# Nanobody recognition of the UPF0102 protein FHS65_002294

The target was FHS65_002294, a protein of the UPF0102 family. Its modelled binding site comprised helical segments, a strand and neighbouring loops, mixing hydrophobic and basic side chains.

Target sequence: MTPTAPDRREGRTRKGRLAHHEGHAAEWTAAVWLMLKGYQILGFRLKTRHGELDILARRGSVLAAVEVKRRATRAAAIEALGPVQHGRLVRAAGAVRKARPGLKGLTLRLDLIALAPGRLPRHIRGLAAETDLDSRYRL

Starting nanobody: EVQLVESGGGLVQPGRSLTLSCAASGFTVSDYNMGWYRQAPGKQRELVAAIGGGGTAYADSVKGRFTISRDNAKNSIYLQMNSLRPEDTALYYCAAQDDDTLKDYWGQGTQVTVSS

Folding the sequences together gives this model.
Amino acid sequence: MTPTAPDRREGRTRKGRLAHHEGHAAEWTAAVWLMLKGYQILGFRLKTRHGELDILARRGSVLAAVEVKRRATRAAAIEALGPVQHGRLVRAAGAVRKARPGLKGLTLRLDLIALAPGRLPRHIRGLAAETDLDSRYRL
Amino acid sequence: EVQLVESGGGLVQPGRSLTLSCAASGFTVSDYNMGWYRQAPGKQRELVAAIGGGGTAYADSVKGRFTISRDNAKNSIYLQMNSLRPEDTALYYCAAQDDDTLKDYWGQGTQVTVSS
């Protein structure tokens, strides 16, 4: 008896949407890294009036709004996040928390996951308001 | 000093199994996010499997065939590779990252060749 298409199609369609975002492989990689660290992924590419939020995740009392940047090097990915994008992230994440009752009371944290081919993801927790990330690593 | 030493690579026929080992020294494997990466000739290095405090994860191309595990007593991680295919041929690397310092550590790699 040949396996029926319904179970494969149903599973493929729901899982396939998440996996079928191959053009968003960077977000998938970052989400996997977060799950390994115990985060629950709440959403991908959440649209707000302030722009798109790449990943929203939680762990304990922390609500992490995670920007994902992929460049040739992790250092270049870190440098790609500027003050304008930081402000957008703050406004976008705040809008999502306000709109969802279950997220009320969680402490909002803005994070970056920096990706480069063949390198481990670098998850930077608690972004500064400016491109202060270079100063952090100089210290 | 942190060191990662891979072993267990070799030449195997398609459909067979192989177990890779990564012995760690200078840190406790349960404290780090660790994983296996591979690099085939002419391709970029890619994540195969990872293990951390929150569980495991696999690349789609190996899901259901490969299993990552950790043995704290031997301070090692393993990659059980079943149903091997020619496209699994690559140099396999063990990697670890300290979550707080973000420092990466890499082994030298072990070759897996799947061919008739």

All structures and binding outcomes came from prediction, not measurement. Residues are numbered sequentially along each chain, not by an antibody scheme. Each candidate was made from, and compared with, the working design, meaning the best so far.

## 1. G55L

Gly55, in the binder's CDR2 loop, only grazed target Leu36. Leucine brought a predicted loss, and no reliable pose emerged. The loop may have depended on glycine's small size or backbone freedom.

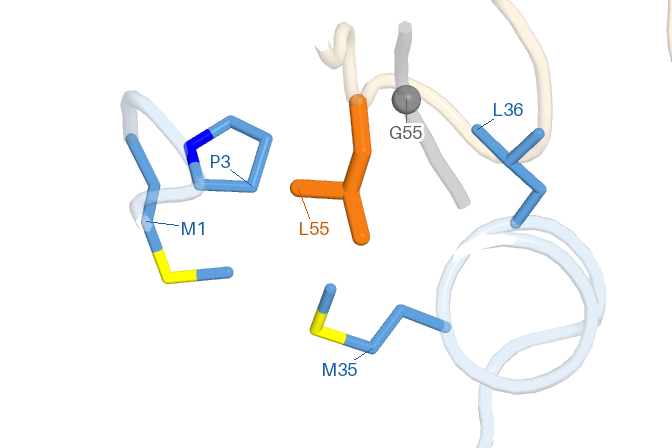
G55L near target Met35 and Leu36, with the old side chain gray, the new one orange and target residues blue. Only one of the repeated predictions is pictured each time, with dashes for its possible hydrogen bonds; the description keeps to bonds found in a majority of the models.

## 2. D104Y

In CDR3, Asp104 formed salt bridges with target Arg74 and Arg119 and rested against Leu120. Tyrosine caused a large predicted loss, leaving the binder's placement uncertain. A bulky, neutral ring was probably a poor substitute for a compact acid between arginines.

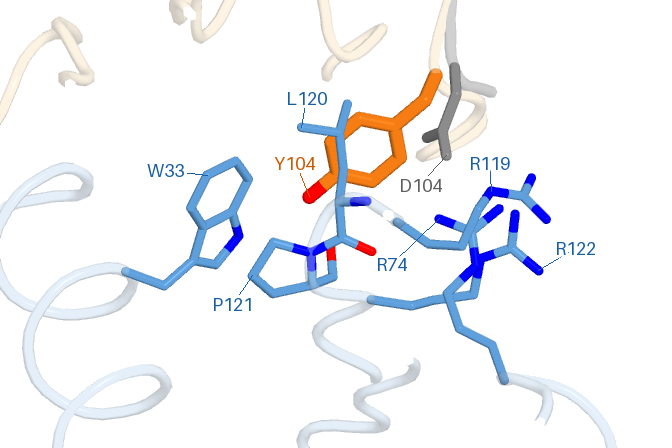
D104Y superimposed near target Arg74, Arg119 and Leu120.

## 3. D99S

Asp99, also in CDR3, paired with target Lys37 and Arg125. The predicted loss with serine was large, and the complex could not be modelled with confidence. A hydroxyl can form hydrogen bonds, but it presumably could not replace the charge attraction.

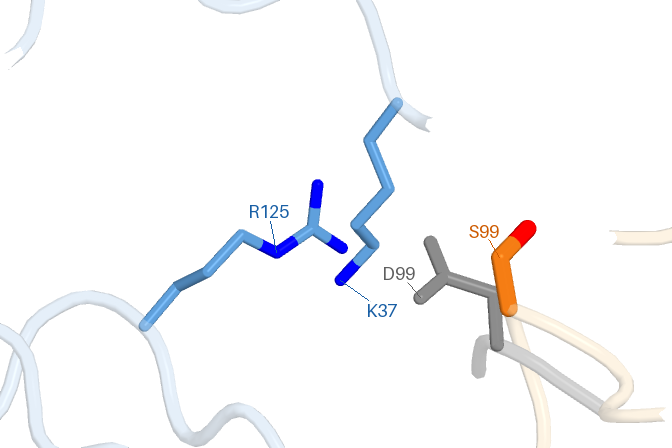
D99S beside target Lys37 and Arg125.

## 4. D104E

This replacement lengthened the binder acid that bridged target Arg74 and Arg119 by one methylene. It gave a predicted loss. Glutamate kept those salt bridges and the packing against target Leu120, so the contacts did not explain the result. Its extra flexibility may have carried a cost.

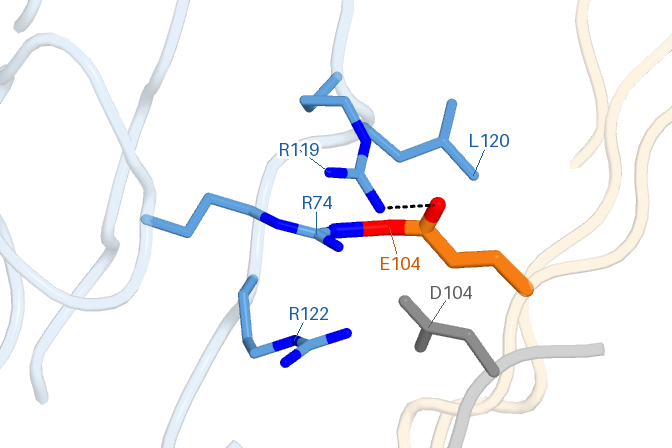
D104E among target Arg74, Arg119, Leu120 and Arg122.

## 5. G52V

Gly52 of CDR2 made only marginal contact with target Leu36. A large predicted loss followed its replacement by valine. No dependable pose was obtained, but a side chain here may have crowded the loop or changed its shape.

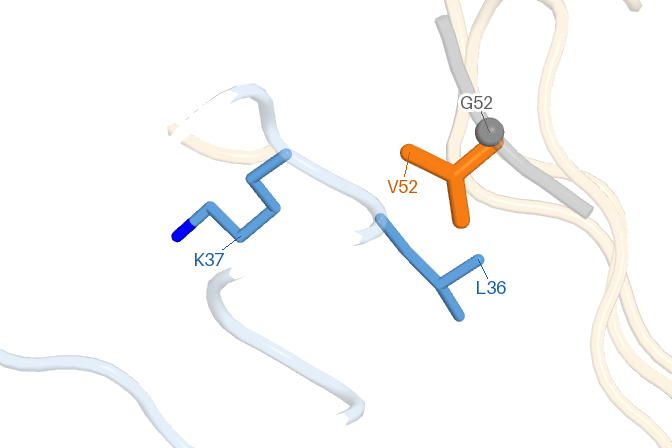
G52V near target Leu36 and Lys37.

## 6. G55I

Isoleucine took the place of binder Gly55, at the fringe of target Leu36. The result was a large predicted loss, with no trustworthy pose. Branching close to the backbone may have made isoleucine even harder to accommodate than leucine.

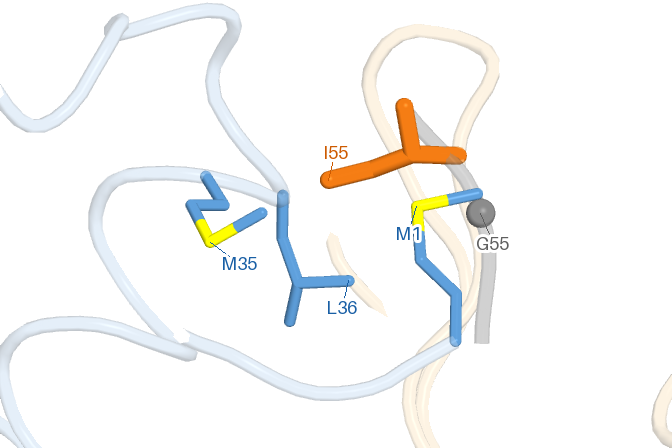
G55I with target Met1, Met35 and Leu36.

## 7. G53P

Gly53 of CDR2 lay in light contact with target Leu36. Proline produced a predicted gain and entered the working design. Its own contact remained slight, but binder Asn33 acquired a hydrogen bond to the backbone of target Trp33 and packing against Leu36, while binder Gln97 stopped packing against target Leu120. Proline restricts backbone rotation and may have steadied the loop in a useful shape.

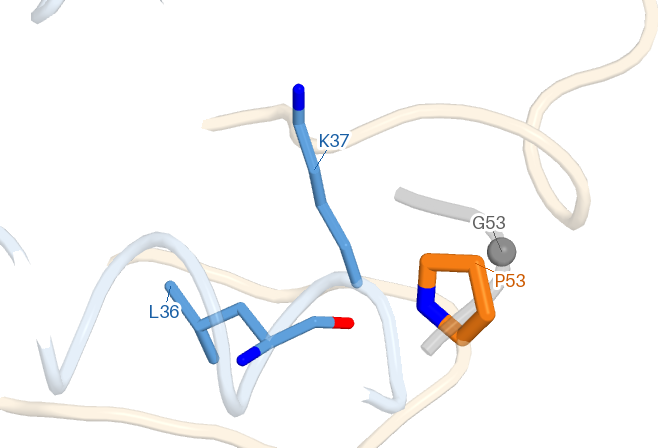
G53P beside target Leu36 and Lys37.

## 8. G55R

With Pro53 in place, binder Gly55, still skirting target Leu36, became arginine. This candidate showed a predicted loss. Arg55 lay against target Met35, and some packing appeared elsewhere, but binder Asn33 and Arg45 lost hydrogen bonds to the backbones of target Trp33 and Gly118. Accommodating the side chain apparently cost more than the added contact returned.

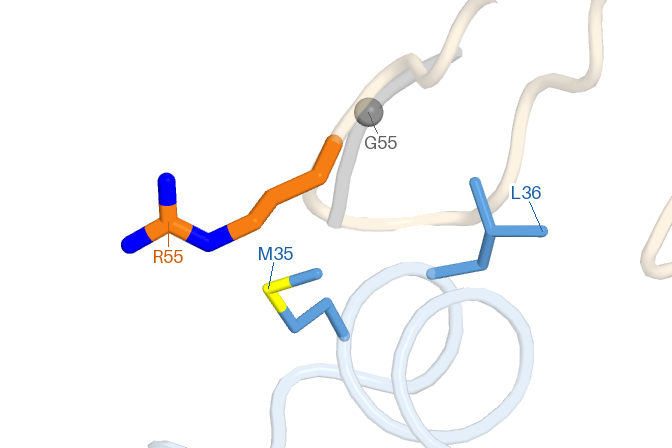
G55R near target Met35 and Leu36.

## 9. D99E

Binder Asp99, which bridged target Lys37 and Arg125 and also made a backbone hydrogen bond with the latter, became glutamate. The prediction was essentially unchanged, and aspartate stayed. Glu99 preserved the salt bridges and packed against the same partners in place of the hydrogen bond, while binder Leu47 met target Min1's position at the chain start. Charge seemed more important here than length.

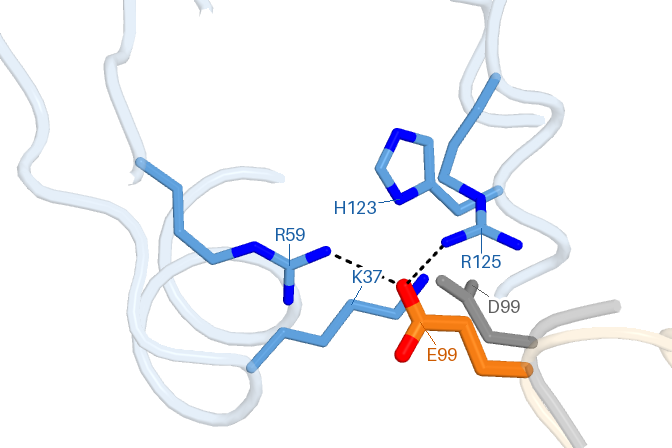
D99E with target Lys37, His123 and Arg125.

## 10. G52A

Alanine added a methyl group to binder Gly52, which scarcely reached target Leu36. The predicted loss was large, and the pose was unresolved. Together with the valine result, this suggested a lack of room or a backbone conformation suited to glycine.

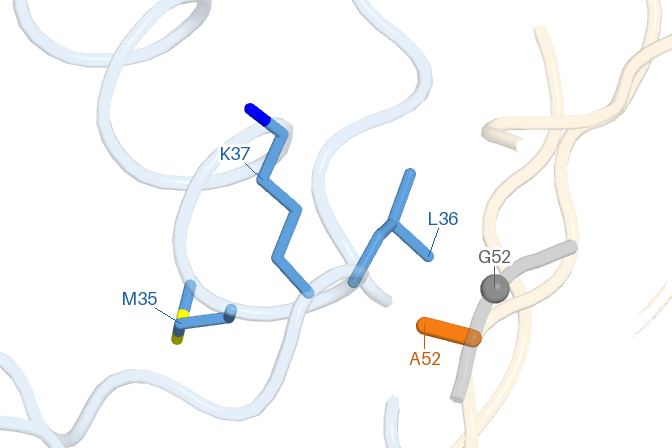
G52A superimposed near target Met35, Leu36 and Lys37.

## 11. D104P

In the working design, Asp104 paired with target Arg74 and leaned on Leu120. Proline led to a large predicted loss without a reliable pose. It removed the charge and constrained the backbone, either of which could have contributed.

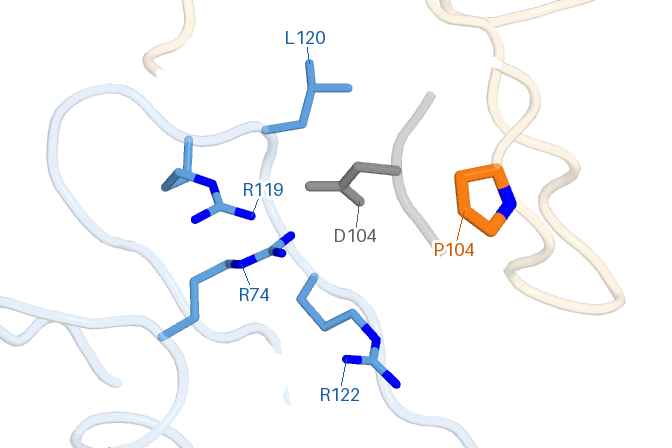
D104P near target Arg74, Arg119, Leu120 and Arg122.

## 12. G54A

Gly54 of CDR2 shared a main-chain hydrogen bond with target Leu36. Alanine gave a large predicted gain and was carried forward alongside Pro53. The bond persisted, and binder Asn33 now also packed against target Lys37. So modest a change hardly explained the size of the gain; alanine may have favored the loop's bound conformation.

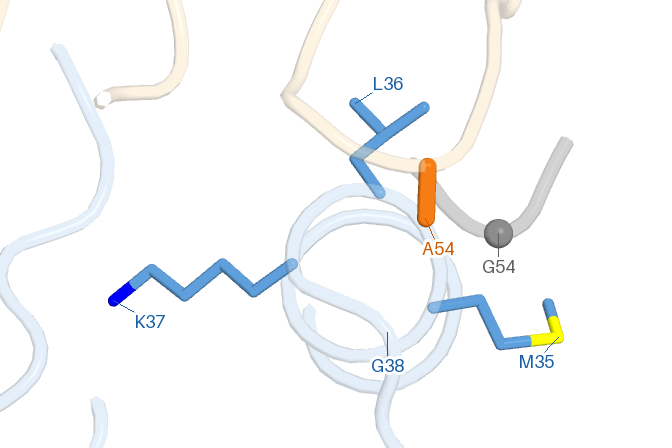
G54A beside target Leu36, Lys37 and Gly38.

## 13. A54F

Binder Ala54, hydrogen-bonded through its backbone to target Leu36, was enlarged to phenylalanine. A large predicted loss resulted. The binder shifted, and the ring lay against target Leu81, His86 and Leu112. The rigid aromatic group may have fitted poorly at the original site or preferred this other patch.

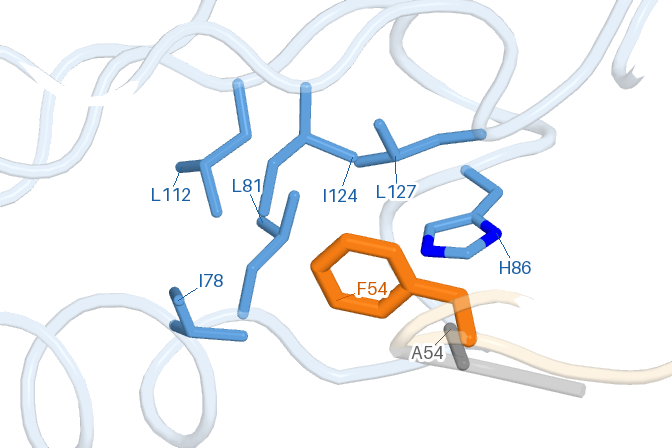
A54F in an overlay with target Leu81, His86 and Leu112.

## 14. D99G

Glycine replaced binder Asp99, the partner of target Lys37 and Arg125. This produced a large predicted loss. The pose moved and the salt bridges vanished, leaving Gly99 only brushing target Arg125. As with serine, the missing negative charge was the likely cause.

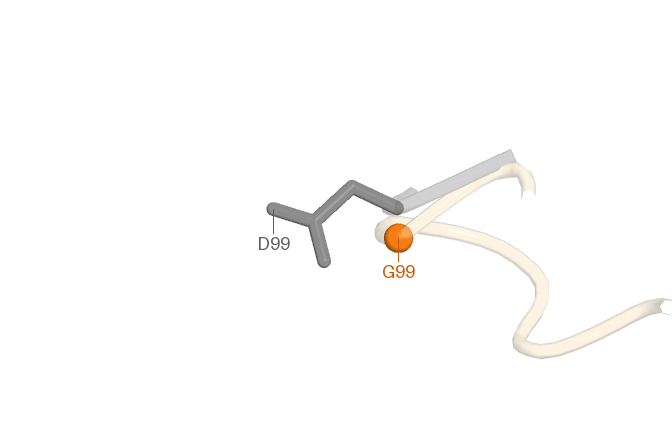
D99G in an overlay, with no target residues drawn.

## 15. P53A

Binder Pro53 made only glancing contact with target Leu36 and Lys37. Exchanging it for alanine brought a predicted loss, even though Ala53 formed a main-chain hydrogen bond with target Leu36. This supported the inference that proline contributed through loop shape.

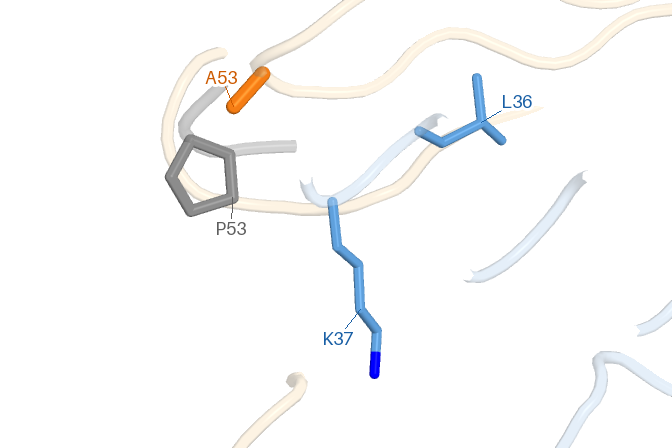
P53A near target Leu36 and Lys37.

## 16. D104L

Binder Asp104, bridging target Arg74 and Arg119 beside Leu120, became leucine. The candidate suffered a large predicted loss and could not be placed confidently. Leucine branches much as aspartate does but is uncharged, suggesting that shape and hydrophobic contact could not stand in for the carboxylate.

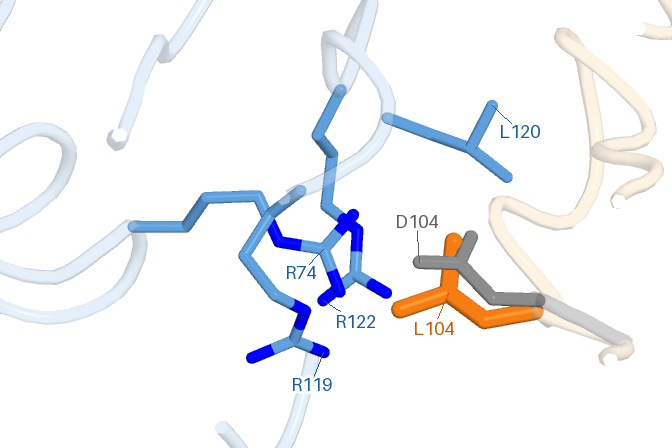
D104L superimposed near target Arg74, Arg119 and Leu120.

## 17. A54R

Arginine replaced binder Ala54, whose backbone bonded to target Leu36. The predicted effect was neutral, so the working design retained alanine. Arg54 kept the bond and added packing against target Lys37 and Gly38. Unlike phenylalanine, this flexible side chain could apparently lie along the surface, though to no net benefit.

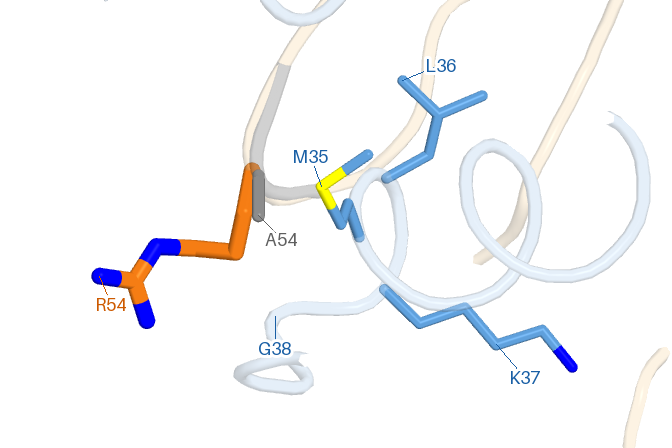
A54R in an overlay with target Leu36, Lys37 and Gly38.

## 18. Q97D

Gln97 of CDR3 made a hydrogen bond to the backbone of target Pro121. Aspartate yielded a predicted gain and was kept. It traded that bond for a salt bridge with target Lys37, plus a hydrogen bond and packing with Trp33. Elsewhere, binder Tyr58 and Asp60 gained hydrogen bonds to target Thr2. The added acid probably complemented the basic surface better than the neutral amide had.

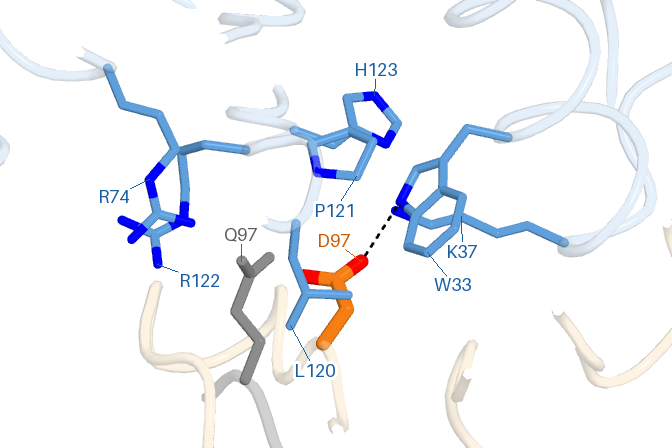
Q97D among target Trp33, Lys37 and Pro121.

## The resulting design and what the predictions favored

The best design carried G53P/G54A/Q97D, with a large predicted gain over the start and a confidently modelled interface.

Final nanobody: EVQLVESGGGLVQPGRSLTLSCAASGFTVSDYNMGWYRQAPGKQRELVAAIGPAGTAYADSVKGRFTISRDNAKNSIYLQMNSLRPEDTALYYCAADDDDTLKDYWGQGTQVTVSS

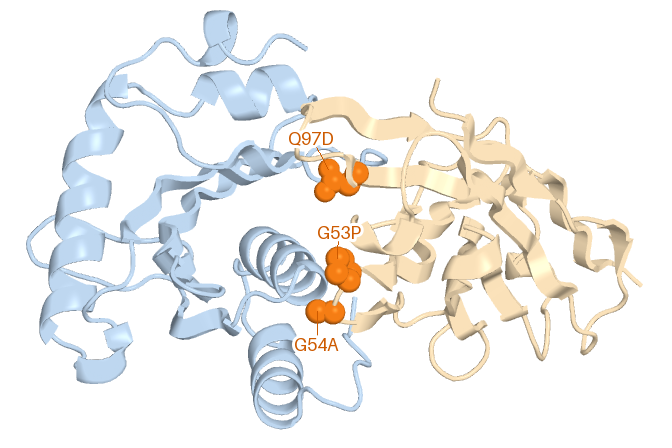
The whole complex, with the target pale blue, the binder pale orange and the G53P/G54A/Q97D side chains as orange spheres.

The predictions favored an acidic CDR3 facing the target's basic residues. Binder Asp97 and Asp99 engaged target Lys37, binder Asp99 and Asp100 engaged target Arg125, and binder Asp104 met target Arg74, Arg119 and Arg122. Position 99 accepted either acid, whereas 104 preferred aspartate. Every uncharged replacement tried at those two positions gave a large predicted loss.

Hydrophobic contacts accompanied these charges, although none of the following binder positions was varied. Tyr37, Ala95 and Trp106 surrounded target Leu120, and binder Leu102 lay against target Arg122 and Ile124.

Beside target Leu36, where binder Asn33 also packed, the predictions favored a compact CDR2: glycine at 52 and 55, proline at 53, and alanine at 54, with arginine tolerated there. The changes to avoid were adding side chains at 52 or 55, placing phenylalanine at 54, and removing the negative charge at 99 or 104.